# Fitting a nanobody to a Spherulin 4-like protein

This site on the Spherulin 4-like cell surface protein from Pleosporineae mixes acidic side chains, aromatic rings and exposed loop backbone. A binder must cover its oily parts while compensating any polar groups that lose water.

Target sequence: MNGSVIVPLYIYPSVGAWTPIYNMASAYPQLQFTAIVNIYNGPGEGALPSKEYSQAMGILNSLINVRTIGYVATSWCTRNLSSVLDEIAAYSFWGEYDSSMAIHGIFVDETPTQYVPDHVTYLQTISQAVHESPGLRDDYIGKPISFISVLLPFRAPIETQTL

Starting nanobody: QVQLVESGGGLVQAGGSLRLSCAASGSILSIGVRGWYRQAPGKQRELVAAITANGSAGYADSVKGRFTLSRDNAKNTVYLQMNSLKPEDTAVYYCNVFYLGNYWGQGTQVTVSS

A model of the two together, with the target as the first chain:
């Protein structure tokens, strides 16, 4: 019943630019829209987003069937882990500063397709950081999925493994 | 365990300057968002300035242009340079590290006399 649609919202929110997602969410209230917010492949340069992003995030977060997730990239787990964790902390800080800007989770891009034990630890650390980030509305984690599963719900986060 | 130690507060005349320091000890995180909050008597704690690990800083409108937040990676320390101080800047200033939750210093008093 409850479908999910992933929207790569990789455009600057100049006036009117995000209106199409607002309209789609209104037209299809039975669907969950998960919007990926991406400011230069991350939360942007500042501790807080620009005024335009802040205002647009507030509108987006006011829609009951829209969930927002912030983009980070791992470069197939070769990117310095502390840099990824710092970006997650920056996204979390938005919600600590202003709850209307709080995003629901993190989209972890460029994840490996091959199993390597060190990558598991790397991704588990990211998952734990998202779980423990108090400024996020949820602990939602998205990742790239196969073309076939693009329309499936992606509520399967990168979780801390149970031992 | 993260420990945050503020220093540099005190009494200063209006128009003067102070430099607050916040050292993180215990070889804990160099990541996350670091910042300063302040709380005047009878008011809510408010964000003054915050800086990411990559060095980008943001400021509350009330201090923009007068305060500068910077970091020293070698000492794991952030600094708040406060210039052109006004009596309304009088508050307890708290160092904050935001990473997987909030870590707070004990606070340092800044008093600006007219």
């Amino acid at each position: 019943m409850n479908g999910s649609v992933i929207v790569p919202l990789y455009i600057y929110p100049s006036v009117g630019a995000w209106t199409p997602i607002y309209n789609m969410a209104s037209a299809y209230p039975q669907l969950q829209f998960t919007a990926i917010v991406n400011i230069y492949n991350g939360p942007g340069e500042g501790a807080l987003p620009s005024k335009e992003y802040s205002q647009a995030m507030g509108i987006l977060n006011s829609l009951i069937n829209v969930r927002t997730i912030g983009y980070v990239a791992t470069s197939w787990c070769t990117r310095n882990l502390s840099s990824v964790l710092d970006e997650i902390a920056a996204y979390s800080f938005w919600g600590e500063y202003d709850s209307s800007m709080a995003i629901h989770g993190i989209f972890v891009d460029e994840t490996p397709t091959q199993y390597v034990p060190d990558h598991v630890t790397y991704l588990q650390t990211i998952s734990q950081a998202v779980h423990e980030s108090p400024g996020l509305r949820d602990d939602y984690i998205g990742k790239p999925i196969s073309f076939i599963s693009v329309l499936l719900p992606f509520r399967a986060p990168i979780e801390t493994q149970t031992l | 365990q993260v420990q945050l130690v503020e220093s540099g507060g005190g009494l200063v005349q209006a128009g003067g300057s102070l430099r607050l320091s916040c050292a993180a000890s215990g070889s804990i995180l160099s990541i996350g968002v670091r910042g300063w909050y302040r709380q005047a008597p009878g008011k809510q704690r408010e964000l003054v300035a915050a800086i990411t690990a990559n060095g980008s800083a943001g400021y509350a409108d009330s201090v923009k242009g007068r305060f500068t937040l910077s970091r020293d990676n070698a000492k794991n320390t952030v600094y708040l340079q406060m210039n052109s101080l006004k009596p309304e800047d009088t508050a307890v200033y708290y160092c904050n590290v935001f990473y997987l939750g909030n870590y707070w210093g004990q606070g340092t008093q800044v008093t600006v006399s007219s």

All structures and binding effects here come from computation rather than measurement. Each step makes substitutions in the working design, the best nanobody so far.

## Step 1

Should isoleucine 31 to methionine and leucine 100 to serine go into affinity maturation?

Prediction: No; they seem to undermine binding. In CDR3, Leu100 rests against target Ala129 and Glu132, while CDR1's Ile31 grazes target Ser82 and Asp86. The variant cannot be placed reliably, so lost packing from the smaller serine is only a possible cause.

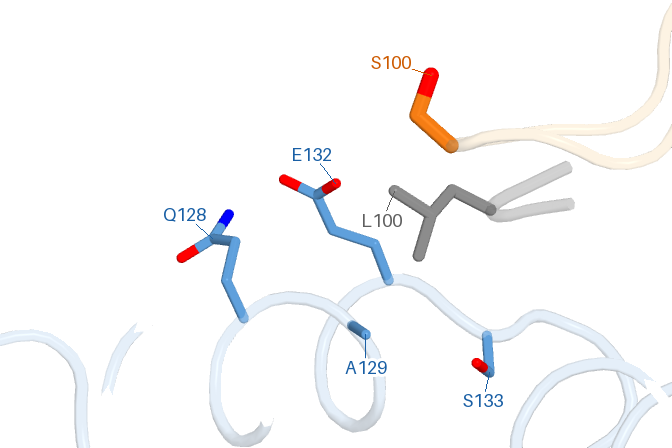
Leucine 100 to serine, overlaid on the earlier pose near target Ala129 and Glu132, with the old side chain gray, the new orange and target residues blue. Here and below, any dashes link polar atoms that lie close in one sampled model; the text counts only contacts that most of the models share.

## Step 2

Do leucine 100 to phenylalanine and glycine 101 to glutamate compromise binding?

Prediction: Yes, binding is compromised. No dependable pose emerges. Gly101 lies beside target Glu132 and Pro134, so glutamate might bring charge repulsion, and phenylalanine may not fit leucine's space.

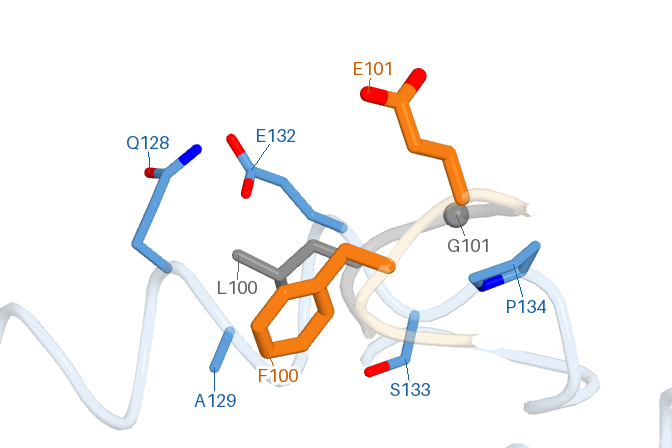
Leucine 100 to phenylalanine and glycine 101 to glutamate, near target Ala129, Glu132 and Pro134.

## Step 3

Do alanine 50 to leucine and asparagine 54 to isoleucine affect binding?

Prediction: They seem to: binding weakens. In CDR2, Ala50 touches target Phe93, while Asn54 has no regular partner. Leucine may crowd the ring, though the variant's placement is uncertain.

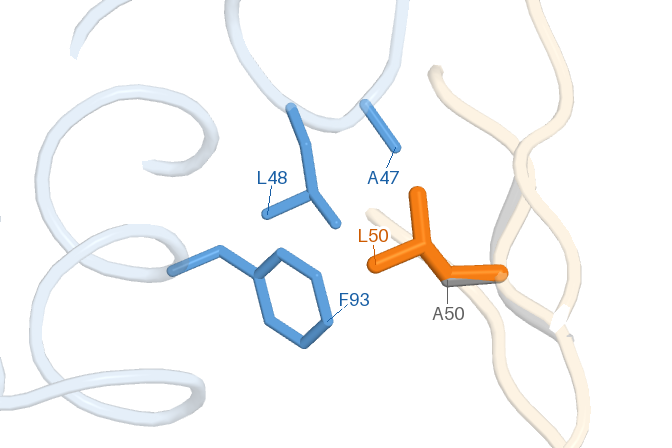
Alanine 50 to leucine, overlaid on the earlier pose near target Ala47, Leu48 and Phe93.

## Step 4

Leucine 100 to isoleucine with glycine 101 to asparagine: keep, cut or indifferent?

Prediction: Keep; binding improves greatly, and this becomes the working design. Ile100 retains target Glu132 but leaves Ala129, and Asn101 finds no lasting contact. Elsewhere, binder Ile31 settles against target Asp86. Isoleucine's branching may favor a useful loop shape, but the contacts do not explain so large a gain.

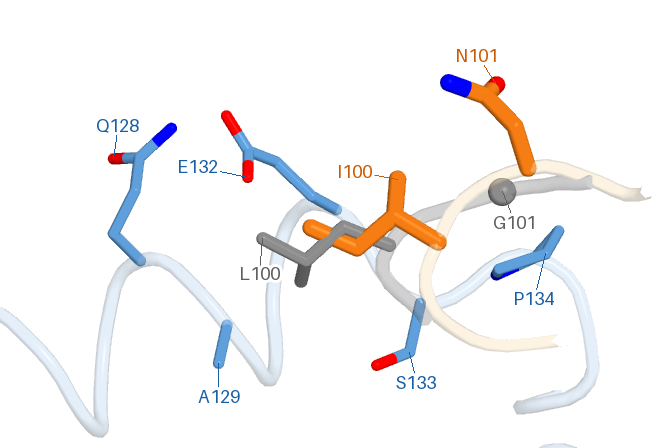
Leucine 100 to isoleucine and glycine 101 to asparagine, near target Ala129, Glu132 and Pro134.

## Step 5

Where does phenylalanine 98 to tyrosine with isoleucine 100 to glycine stand against the working design?

Prediction: Far behind. Phe98 nestles among target Ser92, Phe93, Glu96 and Pro134, where an added hydroxyl may be hard to accommodate. Glycine removes the side chain touching target Glu132 and may loosen CDR3. Without a reliable pose, either could be responsible.

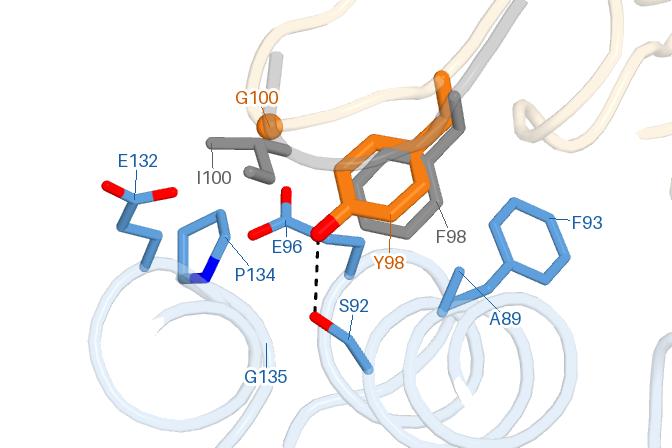
Phenylalanine 98 to tyrosine and isoleucine 100 to glycine, near target Phe93, Glu96 and Glu132.

## Step 6

Do isoleucine 31 to tyrosine and glycine 32 to tyrosine make the nanobody bind better?

Prediction: No, it binds far worse. Ile31 lies along target Ser82, Leu85 and Asp86, and the binder's Gly32 backbone hydrogen-bonds to that aspartate. The variant has no convincing placement, perhaps because the rings cannot fit so close to the helix.

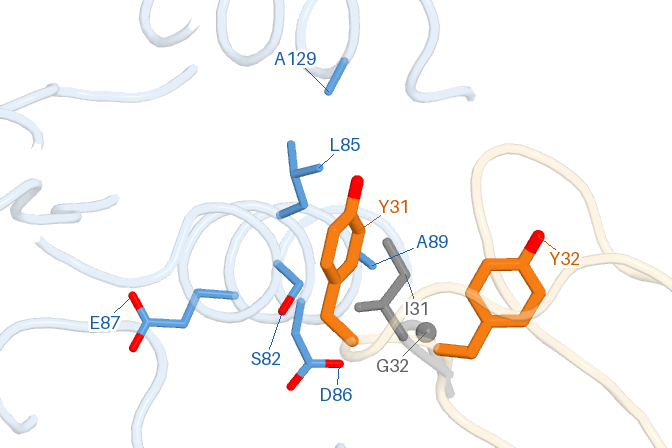
Isoleucine 31 and glycine 32 to tyrosine, overlaid on the earlier pose near target Ser82, Leu85 and Asp86.

## Step 7

Should valine 33 to isoleucine and isoleucine 100 to leucine go into affinity maturation?

Prediction: No; they seem to undermine binding severely. Ile33 keeps valine's contact with target Phe93 and adds Ala90, and Leu100 still meets target Glu132. However, binder Tyr99 loses target Ala89. Extra bulk at position 33 may disturb neighboring packing.

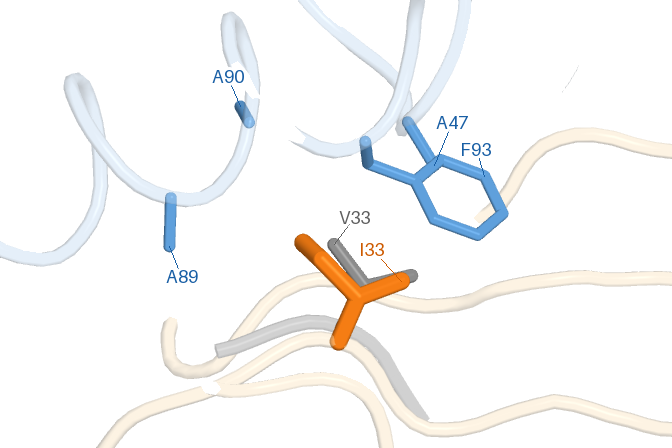
Valine 33 to isoleucine, near target Ala89, Ala90 and Phe93.

## Step 8

Do isoleucine 51 to phenylalanine and asparagine 102 to lysine compromise binding?

Prediction: Yes, badly. Asn102 hydrogen-bonds to target Glu96, whereas lysine only brushes target Glu132 and Pro134. Phe51 loses isoleucine's faint touch on target Ala47. The nanobody shifts, and its Ile31 leaves target Leu85. Positive charge near acids may be no replacement for a well-aimed hydrogen bond.

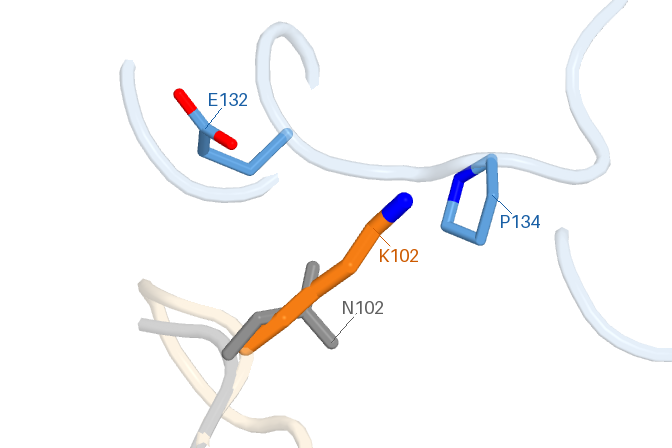
Asparagine 102 to lysine near target Glu132 and Pro134, with the old binder overlaid on the new pose.

## Step 9

Do valine 33 to isoleucine and isoleucine 100 to arginine affect binding?

Prediction: They seem to: binding weakens. Arg100 adds a salt bridge to target Glu132, and Ile33 reaches target Ala89 and Ala90 as well as Phe93. Yet binder Ile31 loses target Asp86. As in step 7, crowding by Ile33 is plausible, though it is never tested alone.

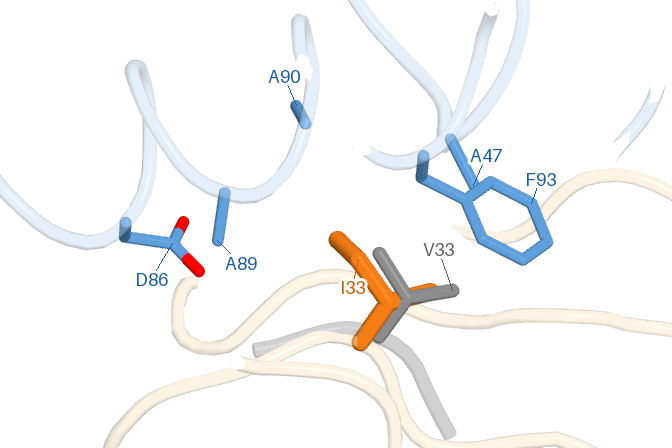
Valine 33 to isoleucine, near target Asp86, Ala89, Ala90 and Phe93.

## Step 10

Threonine 52 to arginine with asparagine 101 to glycine: keep, cut or indifferent?

Prediction: Keep; binding improves greatly, and both substitutions carry forward. Thr52 touches only target Ala47. Arginine also reaches target Ala90, forms a salt bridge with Asp86 and hydrogen-bonds to the backbone of Gly44 and Gly46. Binder Ser56 gains a bond to the target's Gly46 backbone too. Position 101 stays unengaged, so the likelier cause is arginine linking the target's loop and helix.

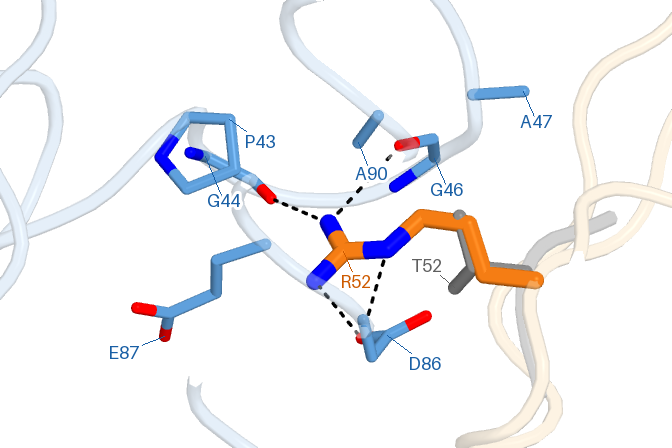
Threonine 52 to arginine, near target Gly44, Gly46, Asp86 and Ala90.

## Step 11

Where does serine 56 to asparagine with isoleucine 100 to methionine stand against the working design?

Prediction: Behind it. Asn56 trades serine's bond to target Gly46 for bonds to the backbone and side chain of Glu45, while Met100 still meets target Glu132. Binder Arg52 and Ala53 lose packing against target Asp86, and Ala53 loses its backbone bond there. The new bonds may draw CDR2 away from the helix.

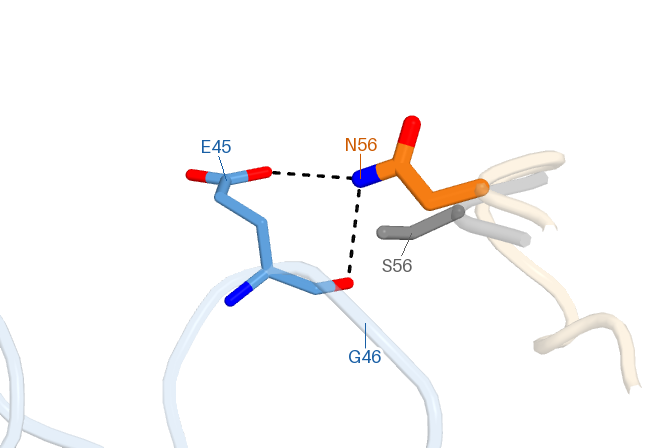
Serine 56 to asparagine, near target Glu45 and Gly46.

## Step 12

Do isoleucine 31 to lysine and arginine 52 to lysine make the nanobody bind better?

Prediction: No, it binds much worse. No trustworthy pose results. Lysine's amine probably cannot span the target's loop and Asp86 as arginine's broad guanidinium does. Lys31 also puts charge where isoleucine lies against target Ser82 and Leu85.

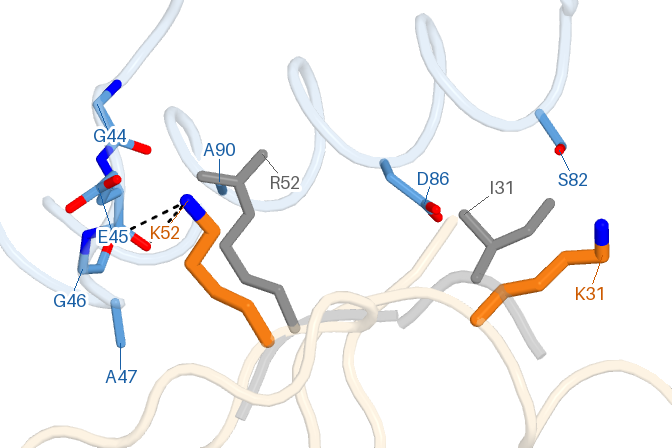
Arginine 52 and isoleucine 31 to lysine, near target Gly44, Gly46, Ser82 and Asp86.

## Step 13

Should serine 56 to glycine and glycine 58 to threonine go into affinity maturation?

Prediction: Yes; they seem to boost binding, and both join the working design. Position 56 gives up its bond to target Gly46. Position 58, previously unengaged, now hydrogen-bonds to the backbone of target Ala47 and Leu48 and leans on that leucine. Binder Asn54 also meets target Asp86. These gains plausibly outweigh the lost bond.

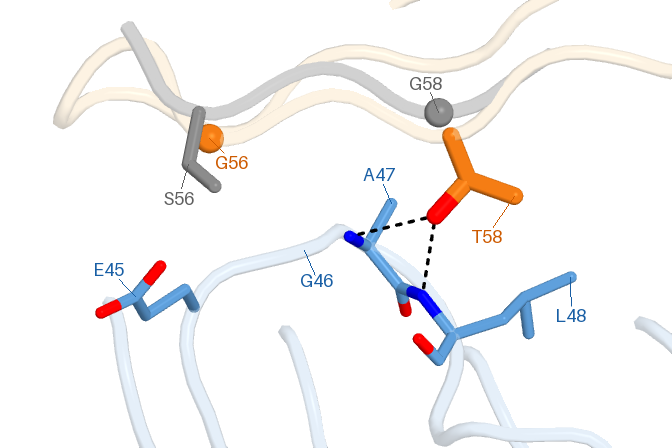
Serine 56 to glycine and glycine 58 to threonine, near target Gly46, Ala47 and Leu48.

## Step 14

Do arginine 52 to lysine and phenylalanine 98 to tryptophan compromise binding?

Prediction: Yes, severely. Lys52 bonds to the target's loop backbone but lacks the salt bridge to Asp86, and binder Ala53 and Asn54 lose contacts with that aspartate. Trp98 keeps phenylalanine's partners and adds a hydrogen bond to target Ser92, while binder Ile31 leaves target Leu85. Step 12 also casts suspicion on lysine, but tryptophan's bulk may contribute.

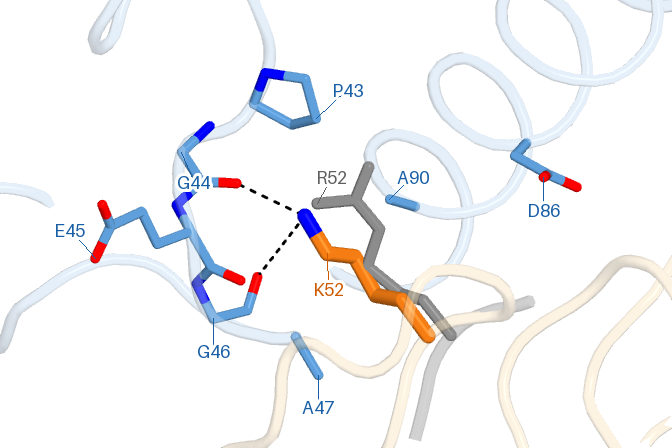
Arginine 52 to lysine, near target Gly44, Glu45, Gly46 and Asp86.

## Step 15

Threonine 58 to valine with isoleucine 100 to valine: keep, cut or indifferent?

Prediction: Cut; binding worsens. Val58 touches target Ala47 and Leu48 but cannot make threonine's hydrogen bonds. Val100 retains target Glu132, and binder Asn54 loses target Asp86. Because valine resembles threonine in shape, the missing hydroxyl is a likely cause.

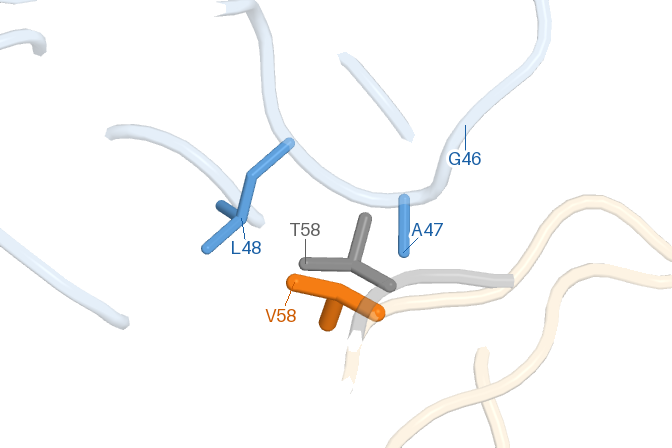
Threonine 58 to valine, near target Gly46, Ala47 and Leu48.

## What this target wants

The best design comes from step 13 and is predicted to bind far better than the start, with a confidently modelled interface. It carries threonine 52 to arginine, serine 56 to glycine, glycine 58 to threonine and leucine 100 to isoleucine.

Final nanobody: QVQLVESGGGLVQAGGSLRLSCAASGSILSIGVRGWYRQAPGKQRELVAAIRANGGATYADSVKGRFTLSRDNAKNTVYLQMNSLKPEDTAVYYCNVFYIGNYWGQGTQVTVSS

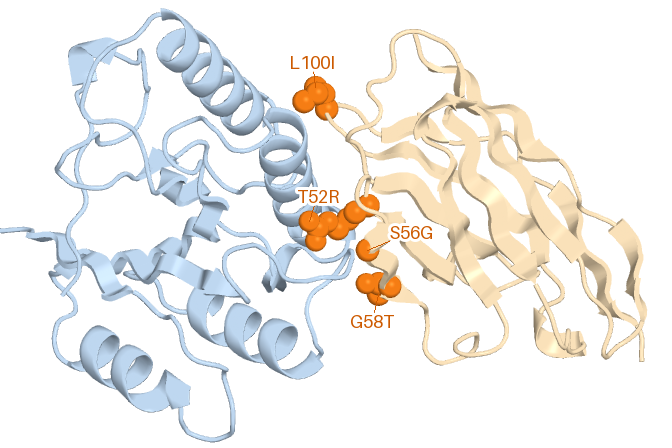
The final complex, with the target pale blue, the binder pale orange and side chains that differ from the start as orange spheres.

Because substitutions come in pairs, individual preferences are inferences. The predictions favor well-placed polar groups: Arg52 joining target Asp86 to the loop backbone, Thr58 bonding to target Ala47 and Leu48, and Asn102 bonding to target Glu96. They also favor snug nonpolar packing: Val33, Ala50 and Phe98 around target Phe93, Ile31 against target Leu85, and Ile100 against target Glu132.

They disfavor added bulk at binder positions 31 to 33, 50 and 98, lysine at 52, and new contacts that come at the expense of those around target Asp86.